Researcher: The target is a DUF3168 domain-containing protein from Cetobacterium: MIKEIAKLLNESELGYLASLGYSSEKSEGIFILDTNSQGVTNTSIEDSIQILVQVNDLVMDPYLKAKEISERIISILKEETGAYQVRSRYVGANSTLQIFSINFKIGGVR

The starting antibody Fv, numbered sequentially along each chain, is: VH: QVQLQESGPGLVKPSETLSLTCTVSGFSMSNYVLSWIRQPPGKGLEWIGYIYSSGNTDFHSPLKSRVTISVDTSKNQFSLKLSSVTAADTAVYYCAKGPEMRTPSGHLSAVFFYWGQGTLVTVSS VL: DIQMTQSPSSLSASVGDRVTITCRASENINGLLAWYQQKQGKAPKLLLYAADFERDGVPSRFSGSGSGTDYTLTISSLQPEDFATYFCQHHGSSPYTFGQGTKLEIK

Modelled complex:
């Protein structure tokens, strides 16, 4: 599930490599995490997925760049996947990064 | 559907400038990496250089002094010029396109999702 | 510059065989390696990137693995259309160097 999302984002020309798992709070990029999986029926599951968009503070207008990338990811998720309950949140900044979190659910088959 | 097509002379005289154009269709000219890659007959692939959406370029260092890459976004074309050619520059020349993808270390990643058909350029008298 | 060394340089195999091609980088490339297939007289075609991300339309018999400096392309059951030259490529930073290629021929 999360690998297919990463491949979709990498082909969408977002400017950053989409990676599986979280490497560091100090690294810029797009990071995709599978935070929870639960059964909805005997043959279906629901995954809770988080995407982190992290843009380096040394980039010109990093808050706006991170926000724009996040908005594009939300559009892709809604148009190209079965994602639902899609919510984004500005997580804030640390001394090196501007960070947005996109949280959503997606259905699958066991 | 993304398509790339190389065009230019198939024969170039020694010491002259090799000049090729790549026409790109089926995509937006934003957040791209456009590269030239060559393959001498019967040999491997050599990345020549790229241009990406900001207009910044980089080149394989042995070729850097002889290579110019430019883009005309209004025509969806990008070009290669290689000056002072010799027989060693005889190769099939490919244009290639991939998405701009910055890595966590801040470097630009280049993966060639789309290739032109290639054009043979022979350097001969 | 990062040097990419493929092994073997050529091999002969039969339809149905399992084939493994290796690629070694001169330094850690953090999984940022692509594999291309090139049939004679044709342009290369991307099979995998980031070591194990298959491009859409690539048959499931193609798989990639590896980390650090050592990477592997595996074809689990060769088909007639798989006879080609295969190239690895470091794609994480300039220069984007290719391996010398592995020619896969019919036995």
């Amino acid at each position: 599930m999360i690998k297919e999302i990463a491949k979709l984002l990498n082909e969408s020309e977002l400017g950053y490599l989409a990676s599986l798992g979280y490497s560091s709070e100090k690294s810029e990029g797009i990071f995709i995490l599978d935070t929870n999986s639960q059964g909805v029926t005997n043959t279906s599951i629901e995954d809770s997925i988080q995407i982190l968009v992290q843009v380096n503070d040394l980039v010109m207008d990093p808050y706006l760049k991170a926000k724009e990338i996040s908005e594009r990811i939300i559009s892709i998720l809604k148009e190209e996947t079965g994602a639902y309950q899609v919510r984004s949140r500005y997580v804030g900044a640390n001394s090196t990064l501007q960070i947005f979190s996109i949280n959503f659910k997606i259905g699958g088959v066991r | 559907q993304v398509q790339l097509q190389e065009s230019g002379p198939g024969l170039v005289k020694p010491s002259e400038t090799l000049s090729l154009t790549c026409t790109v269709s089926g995509f937006s000219m934003s957040n791209y990496v456009l590269s030239w890659i060559r393959q001498p007959p019967g040999k491997g692939l050599e990345w020549i250089g790229y241009i990406y959406s900001s207009g910044n370029t980089d080149f394989h260092s042995p070729l850097k002094s002889r290579v110019t890459i430019s883009v005309d976004t209004s025509k969806n074309q990008f070009s290669l010029k290689l000056s002072s050619v010799t027989a060693a520059d005889t190769a099939v020349y490919y244009c290639a396109k991939g998405p701009e993808m910055r890595t966590p270390s801040g470097h630009l990643s280049a993966v060639f999702f789309y290739w032109g058909q290639g054009t043979l350029v022979t350097v001969s008298s | 510059d990062i040097q990419m060394t493929q092994s073997p340089s050529s091999l002969s195999a039969s339809v149905g065989d399992r084939v493994t091609i290796t690629c070694r980088a001169s330094e850690n490339i953090n999984g940022l390696l692509a594999w291309y297939q090139q049939k004679q007289g044709k342009a290369p075609k991307l099979l995998l990137y980031a070591a194990d991300f298959e491009r859409d339309g690539v048959p499931s018999r193609f798989s990639g693995s590896g980390s650090g400096t050592d990477y592997t392309l595996t074809i689990s059951s060769l088909q007639p259309e798989d006879f080609a030259t295969y190239f690895c490529q470091h794609h994480g930073s300039s220069p984007y160097t290719f391996g010398q290629g592995t020619k896969l021929e019919i036995k």

Modeller: Every structure and binding outcome here is a prediction from modelled complexes, not a measurement.

Researcher: What does heavy Lys97 to Phe do, in CDR-H3?

Modeller: Predicted binding is about the same, so the starting design remains the parent. Lys97 forms a salt bridge with target Glu13, whereas Phe makes no lasting contact. Heavy Asn31 and Pro99 also lose contacts with that glutamate, but heavy Tyr32 now hydrogen-bonds to it, which may compensate.

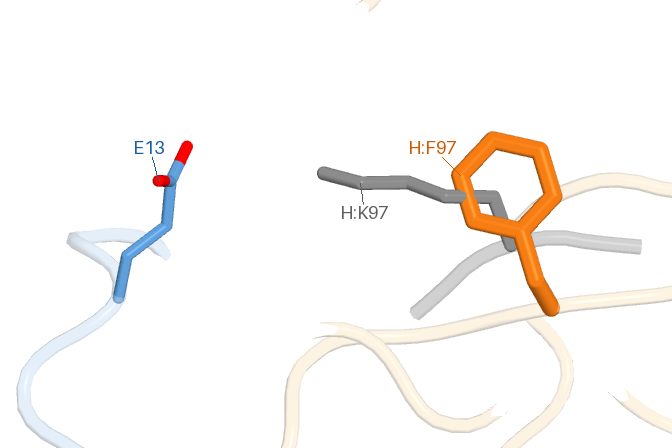
Heavy Lys97 to Phe near target Glu13, with the old side chain gray, the new one orange and target residues blue. Dashes in these pictures mark polar contacts in a single prediction; the description keeps to bonds found in a majority of the models.

Researcher: How about heavy Pro99 to Phe and Met101 to Phe, with light Asp52 to Tyr in CDR-L2?

Modeller: That candidate comes out behind in the prediction. Phe99 adds target Glu11 to proline's contact with Glu13. Phe101 lies against target Asn10, Tyr16 and Leu17, as methionine does, and light Tyr52 keeps the backbone hydrogen bond to target Lys3. Heavy Asn31 loses its packing against Glu13, but the contacts offer no clear explanation.

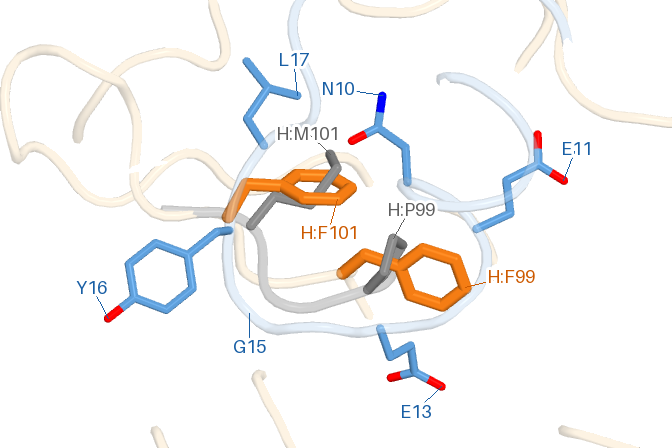
Heavy Pro99 to Phe and Met101 to Phe, with target Asn10, Glu11, Glu13, Tyr16 and Leu17.

Researcher: And light Tyr49 to Arg, in the framework?

Modeller: Predicted binding is far weaker, and the antibody cannot be placed reliably. The parent's tyrosine rests against Asn10 on the target's helix. A flexible, charged arginine may be a poor substitute for that flat ring.

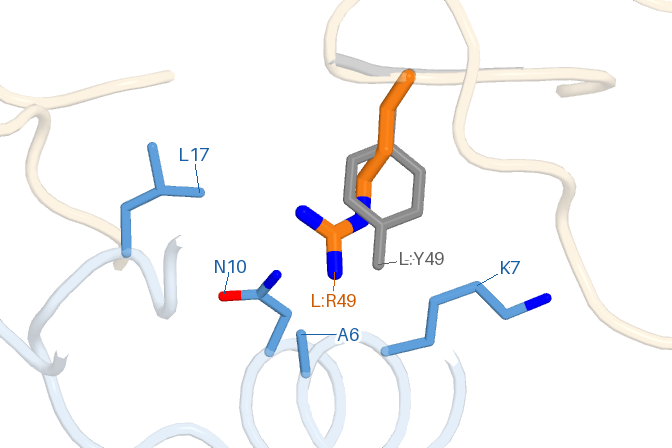
Light Tyr49 to Arg, overlaid on the parent's pose, with target Ala6, Lys7, Asn10 and Leu17.

Researcher: What if light Tyr49 goes to Leu?

Modeller: That is also a large predicted loss, with an uncertain pose. Leucine is uncharged, so charge alone cannot account for both results. Both replacements lack the aromatic ring and its hydroxyl, suggesting that tyrosine's particular shape or chemistry suits target Asn10.

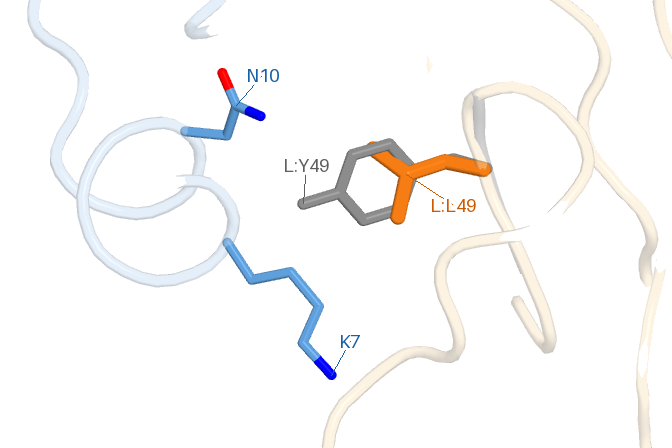
Light Tyr49 to Leu, overlaid on the parent's pose, with target Lys7 and Asn10.

Researcher: Suppose heavy Pro99 to Phe and Met101 to Phe come with light Arg55 to Lys.

Modeller: Predicted binding is weaker. The phenylalanines make the same contacts as before, and light Lys55 only grazes target Glu11. Heavy Arg102 gains a salt bridge with target Glu28 but loses its backbone hydrogen bond to Leu17, while light Phe53 loses target Leu20. Both candidates with this phenylalanine pair fall behind, which casts suspicion on it without singling out either member.

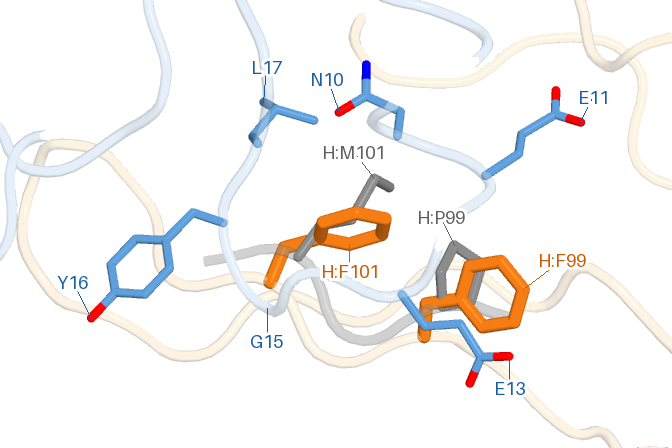
Heavy Pro99 to Phe and Met101 to Phe beside target Asn10, Glu11, Glu13, Tyr16 and Leu17.

Researcher: What about heavy Arg102 to Gly with Phe113 to Pro, both in CDR-H3?

Modeller: They are predicted to diminish binding greatly, leaving no dependable pose. In the parent, Arg102 pairs its backbone with those of target Gly15 and Leu17 and leans on Tyr16, while Phe113 meets target Glu11. Glycine might loosen the loop and proline might distort its base; either could be responsible.

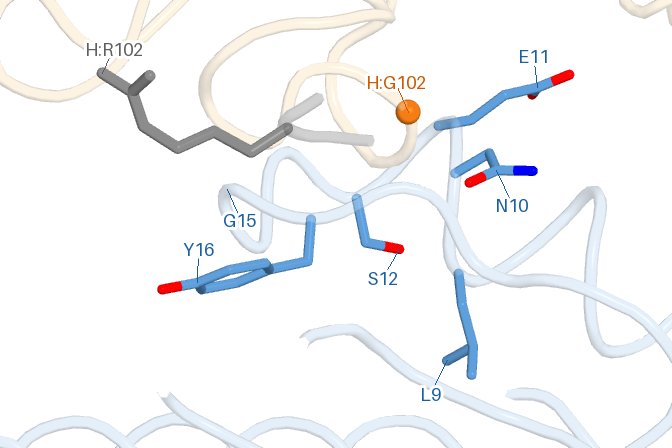
Heavy Arg102 to Gly, overlaid on the parent's pose, with target Asn10, Glu11, Gly15 and Tyr16.

Researcher: And heavy Ser28 to Gly and Gly106 to Arg, plus light Glu54 to Ala?

Modeller: The candidate falls far behind in the prediction, without a trustworthy pose. In the parent, heavy Ser28 has no stable contact and Gly106 just brushes target Glu28, whereas light Glu54 forms salt bridges with target Lys3 and Lys7. Removing that acid is a plausible cause, though the other mutations could alter loop shape.

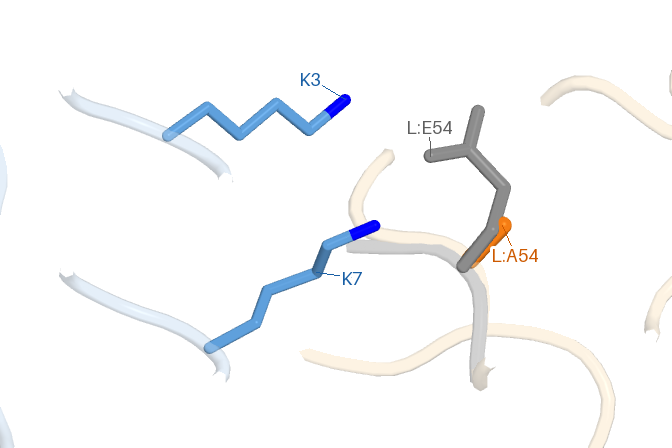
Light Glu54 to Ala, overlaid on the parent's pose, with target Lys3 and Lys7.

Researcher: How do heavy Met101 to Asn, heavy Arg102 to Lys and light Arg55 to Lys fare together?

Modeller: Predicted binding is stronger, and this becomes the parent. Where methionine only packs, Asn101 hydrogen-bonds to the backbone of target Asn10 and Tyr16 while nestling against Gly15, Tyr16 and Leu17. Lys102 keeps the backbone pairing and adds a salt bridge with target Glu28. Light Lys55 makes no lasting contact. The new polar bonds plausibly outweigh some lost contacts with target Glu13, but no mutation can be credited alone.

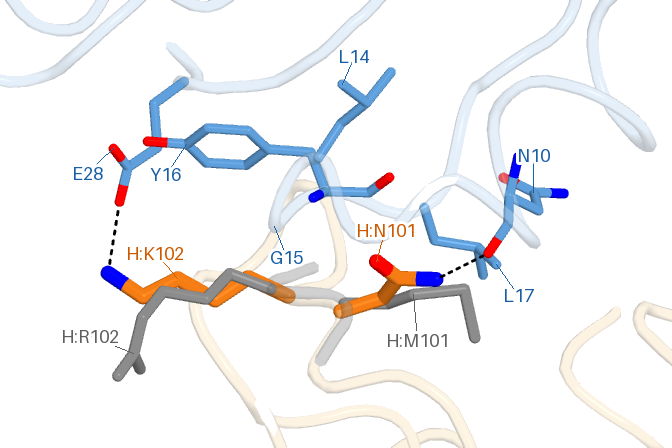
Heavy Met101 to Asn and Arg102 to Lys, with target Asn10, Gly15, Tyr16, Leu17 and Glu28.

Researcher: From there, what about heavy Asn31 to Gln, Asn101 to Arg and Lys102 to Glu?

Modeller: The result is a large predicted loss, with no reliable placement. Asn31, in CDR-H1, only skims target Glu13 in the parent. Arginine may be too long to reproduce Asn101's hydrogen bonds, and Glu102 would put an acid where lysine pairs with target Glu28. Their effects cannot be separated.

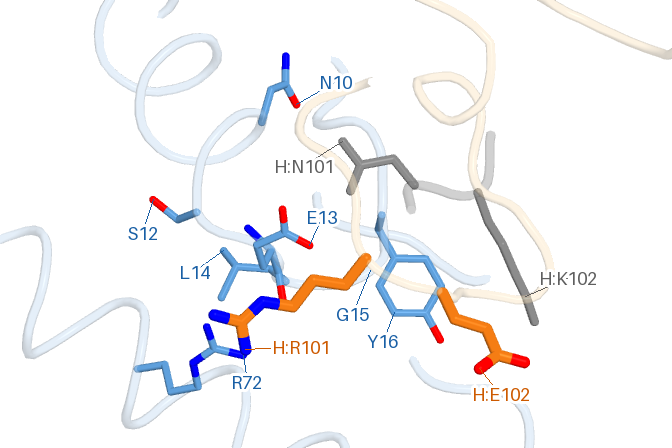
Heavy Asn101 to Arg and Lys102 to Glu, overlaid on the parent's pose, with target Asn10, Glu13, Gly15 and Tyr16.

Researcher: And heavy Asn101 to Ile alone?

Modeller: Predicted binding is much weaker, and the pose is uncertain. Isoleucine is similar in size, but its branched, nonpolar side chain cannot hydrogen-bond to the backbone of target Asn10 and Tyr16. That suggests the amide matters here.

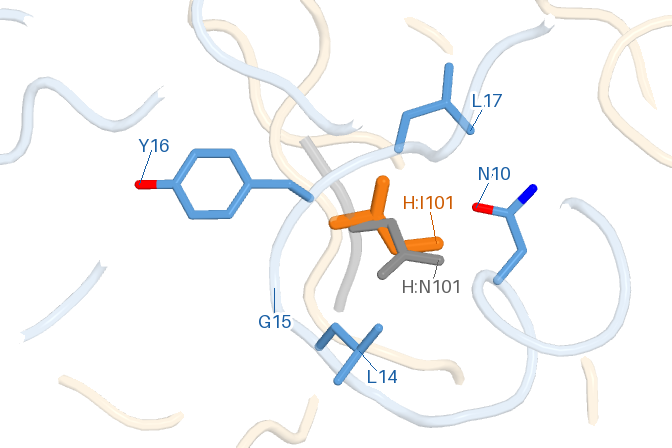
Heavy Asn101 to Ile, with target Asn10, Gly15, Tyr16 and Leu17.

Researcher: What happens with light Glu54 to Trp?

Modeller: It comes out behind in the prediction. Tryptophan only brushes target Lys7 and Glu11, giving up the salt bridges with Lys3 and Lys7. Light Asp52 and Asp56 pair with those lysines instead, apparently without making up the difference. An acid seems to suit position 54, even with target Glu4 nearby.

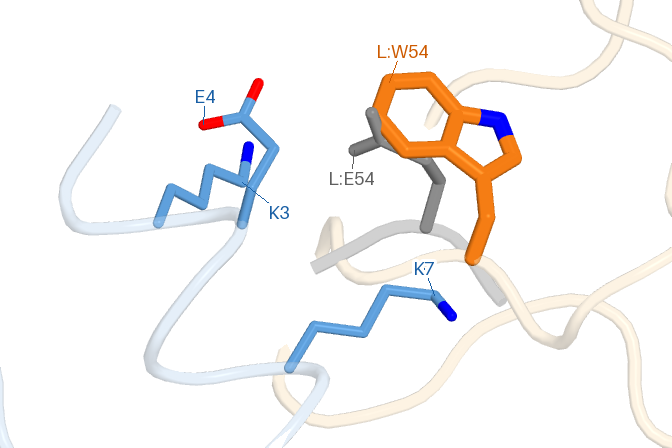
Light Glu54 to Trp, with target Lys3, Glu4 and Lys7.

Researcher: And light Asp52 to Trp with Phe53 to Tyr?

Modeller: The pair is predicted to diminish binding. Trp52 keeps the backbone hydrogen bond and lies against target Lys3 and Leu20. Tyr53, however, retains only Lys3 and Ala6 from phenylalanine's contacts, losing Lys7 and Leu20. Target Lys7 also switches its salt bridge from light Glu54 to Asp56. The added bulk may disturb the loop's fit against the helix.

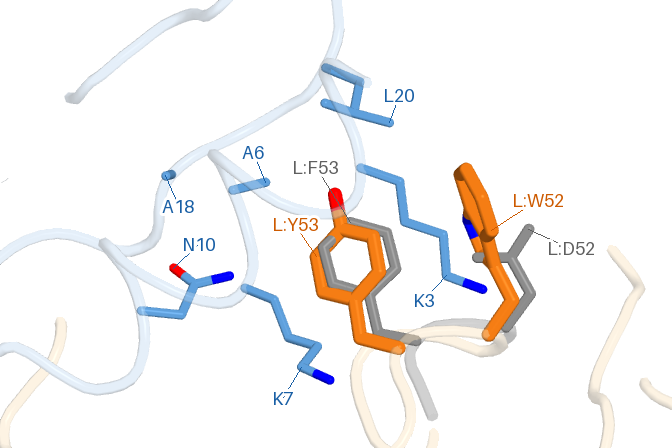
Light Asp52 to Trp and Phe53 to Tyr, with target Lys3, Ala6, Lys7 and Leu20.

Researcher: What does heavy Pro104 to Phe do, in CDR-H3?

Modeller: Predicted binding is far weaker, and the antibody shifts on the target. Proline lightly touches target Ser19, Ser23, Ser27, Glu28 and Phe31. Phenylalanine loses Phe31 and gains nothing firm. Proline's compactness or rigidity probably matters more than its light contacts imply.

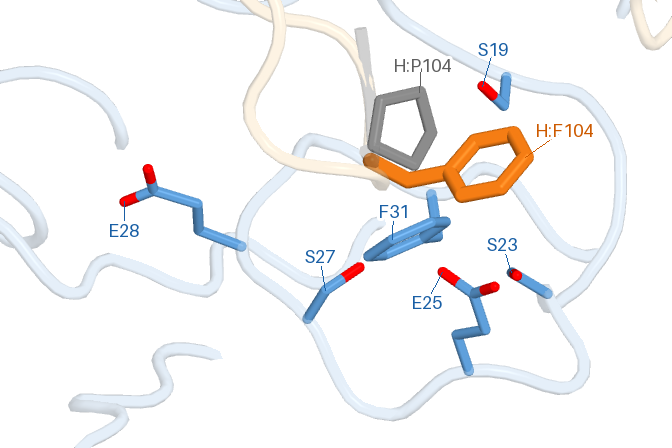
Heavy Pro104 to Phe, with target Ser19, Ser23, Ser27, Glu28 and Phe31.

Researcher: How about heavy Pro99 to Lys and Phe113 to Asn, with light Asp52 to Thr?

Modeller: Together they bring a large predicted loss. Lys99 hydrogen-bonds to target Glu11's backbone and meets Glu13, but Asn113 gives up phenylalanine's packing against Glu11. Light Thr52 keeps its backbone bond. Heavy Asn101 loses its bond to target Asn10, and light Glu54 again cedes target Lys7 to Asp56. These disruptions may outweigh the new bond.

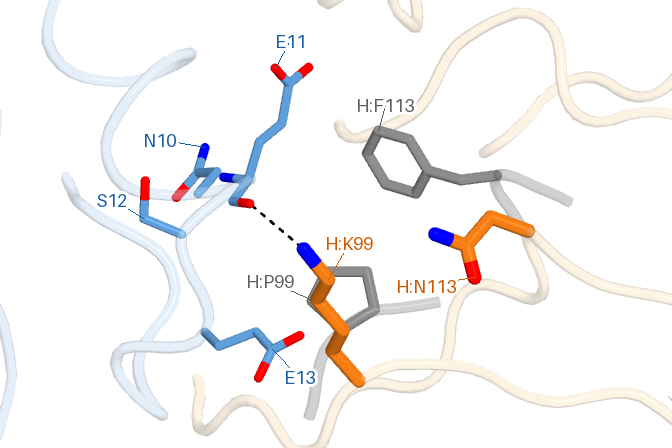
Heavy Pro99 to Lys and Phe113 to Asn, with target Asn10, Glu11 and Glu13.

Researcher: And heavy Pro99 to Phe by itself?

Modeller: It is predicted to boost binding, and it joins the parent. Proline only skims target Asn10 and Glu13, whereas the ring settles against Glu11 and Glu13, probably along their nonpolar stems. Light Asp56 also no longer sits close to the like-charged Glu11. The earlier losses involving Phe99 may therefore stem from its companion mutations.

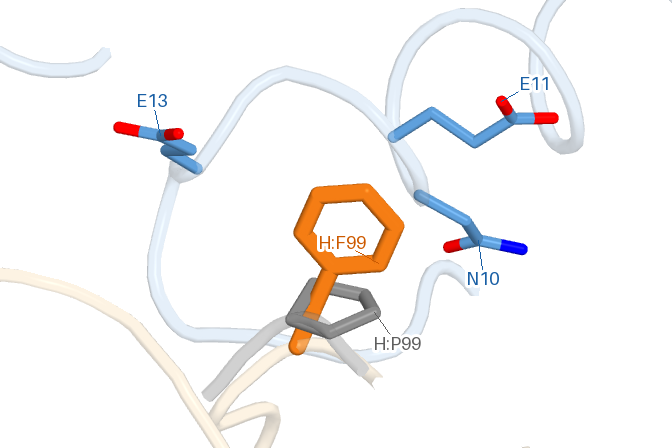
Heavy Pro99 to Phe, with target Asn10, Glu11 and Glu13.

Researcher: What if heavy Asn101 now goes to Phe?

Modeller: The candidate comes out far behind in the prediction. The ring contacts target Asn10, Tyr16 and Leu17, but the hydrogen bonds to their backbone region vanish. A salt bridge between heavy Lys97 and target Glu13 does not rescue it, and light Asp56 again approaches target Glu11. As with isoleucine, packing seems unable to replace the amide.

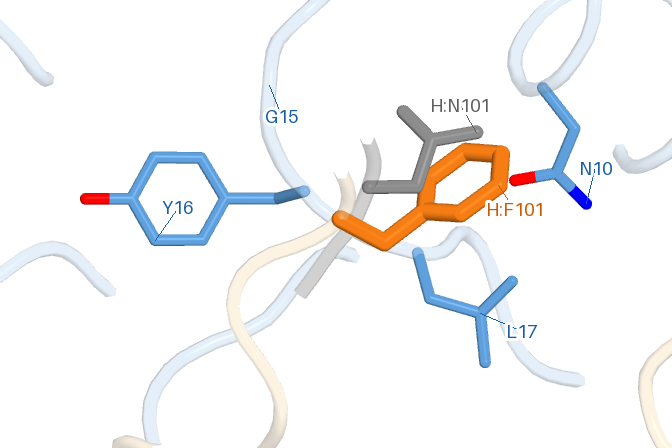
Heavy Asn101 to Phe, with target Asn10, Gly15, Tyr16 and Leu17.

Researcher: And heavy Tyr52 to Asp, in CDR-H2, with heavy Phe112 to Val, in CDR-H3?

Modeller: That is a predicted gain, and both are kept. Neither position holds a stable contact with the target before or after, so the contacts do not explain it. An indirect effect on loop shape is possible.

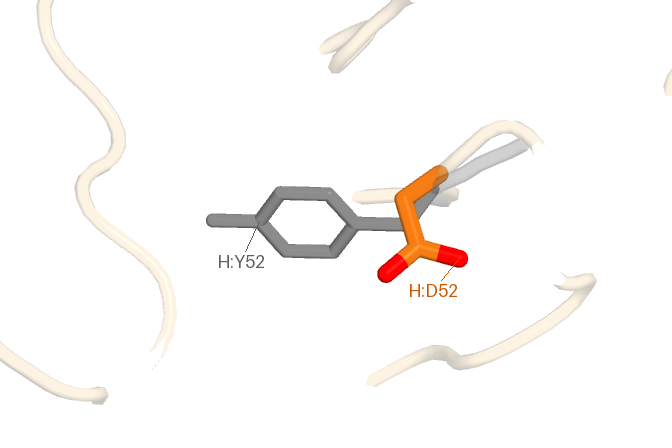
Heavy Tyr52 to Asp, with no target residue close enough to be drawn.

Researcher: Which design is best overall?

Modeller: That one, with predicted binding far stronger than the start's and a confidently modelled interface. It carries heavy Tyr52 to Asp, Pro99 to Phe, Met101 to Asn, Arg102 to Lys and Phe112 to Val, plus light Arg55 to Lys.

Its sequence is: VH: QVQLQESGPGLVKPSETLSLTCTVSGFSMSNYVLSWIRQPPGKGLEWIGYIDSSGNTDFHSPLKSRVTISVDTSKNQFSLKLSSVTAADTAVYYCAKGFENKTPSGHLSAVVFYWGQGTLVTVSS VL: DIQMTQSPSSLSASVGDRVTITCRASENINGLLAWYQQKQGKAPKLLLYAADFEKDGVPSRFSGSGSGTDYTLTISSLQPEDFATYFCQHHGSSPYTFGQGTKLEIK

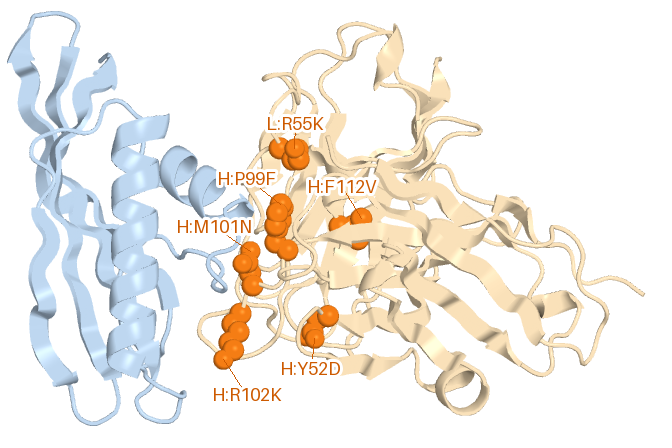
The final complex, with the target pale blue, the binder pale orange and the side chains that differ from the start as orange spheres.

Researcher: What does this target want from a binder?

Modeller: In CDR-H3, the predictions favor a small amide at heavy 101, hydrogen-bonding to the backbone of target Asn10 and Tyr16. Heavy 102 pairs its backbone with target Gly15 and Leu17, and a positive side chain there can reach Glu28. Phenylalanine at heavy 99 covers target Glu11 and Glu13, heavy Phe113 also meets Glu11, and compact heavy Pro104 sits against target Phe31.

Along the target's helix, they favor light Tyr49 at Asn10, light Phe53 across Lys3, Ala6, Lys7 and neighboring Leu20, and an acid at light 54 for Lys3 and Lys7.

They argue against replacing light Tyr49 with Arg or Leu, removing the acid at light 54, putting Phe at heavy 104, or exchanging heavy Asn101 for a hydrophobic residue. Extra bulk at light 52 and 53 and the loss of heavy Phe113 also look unfavorable, though that evidence comes only from combined mutations.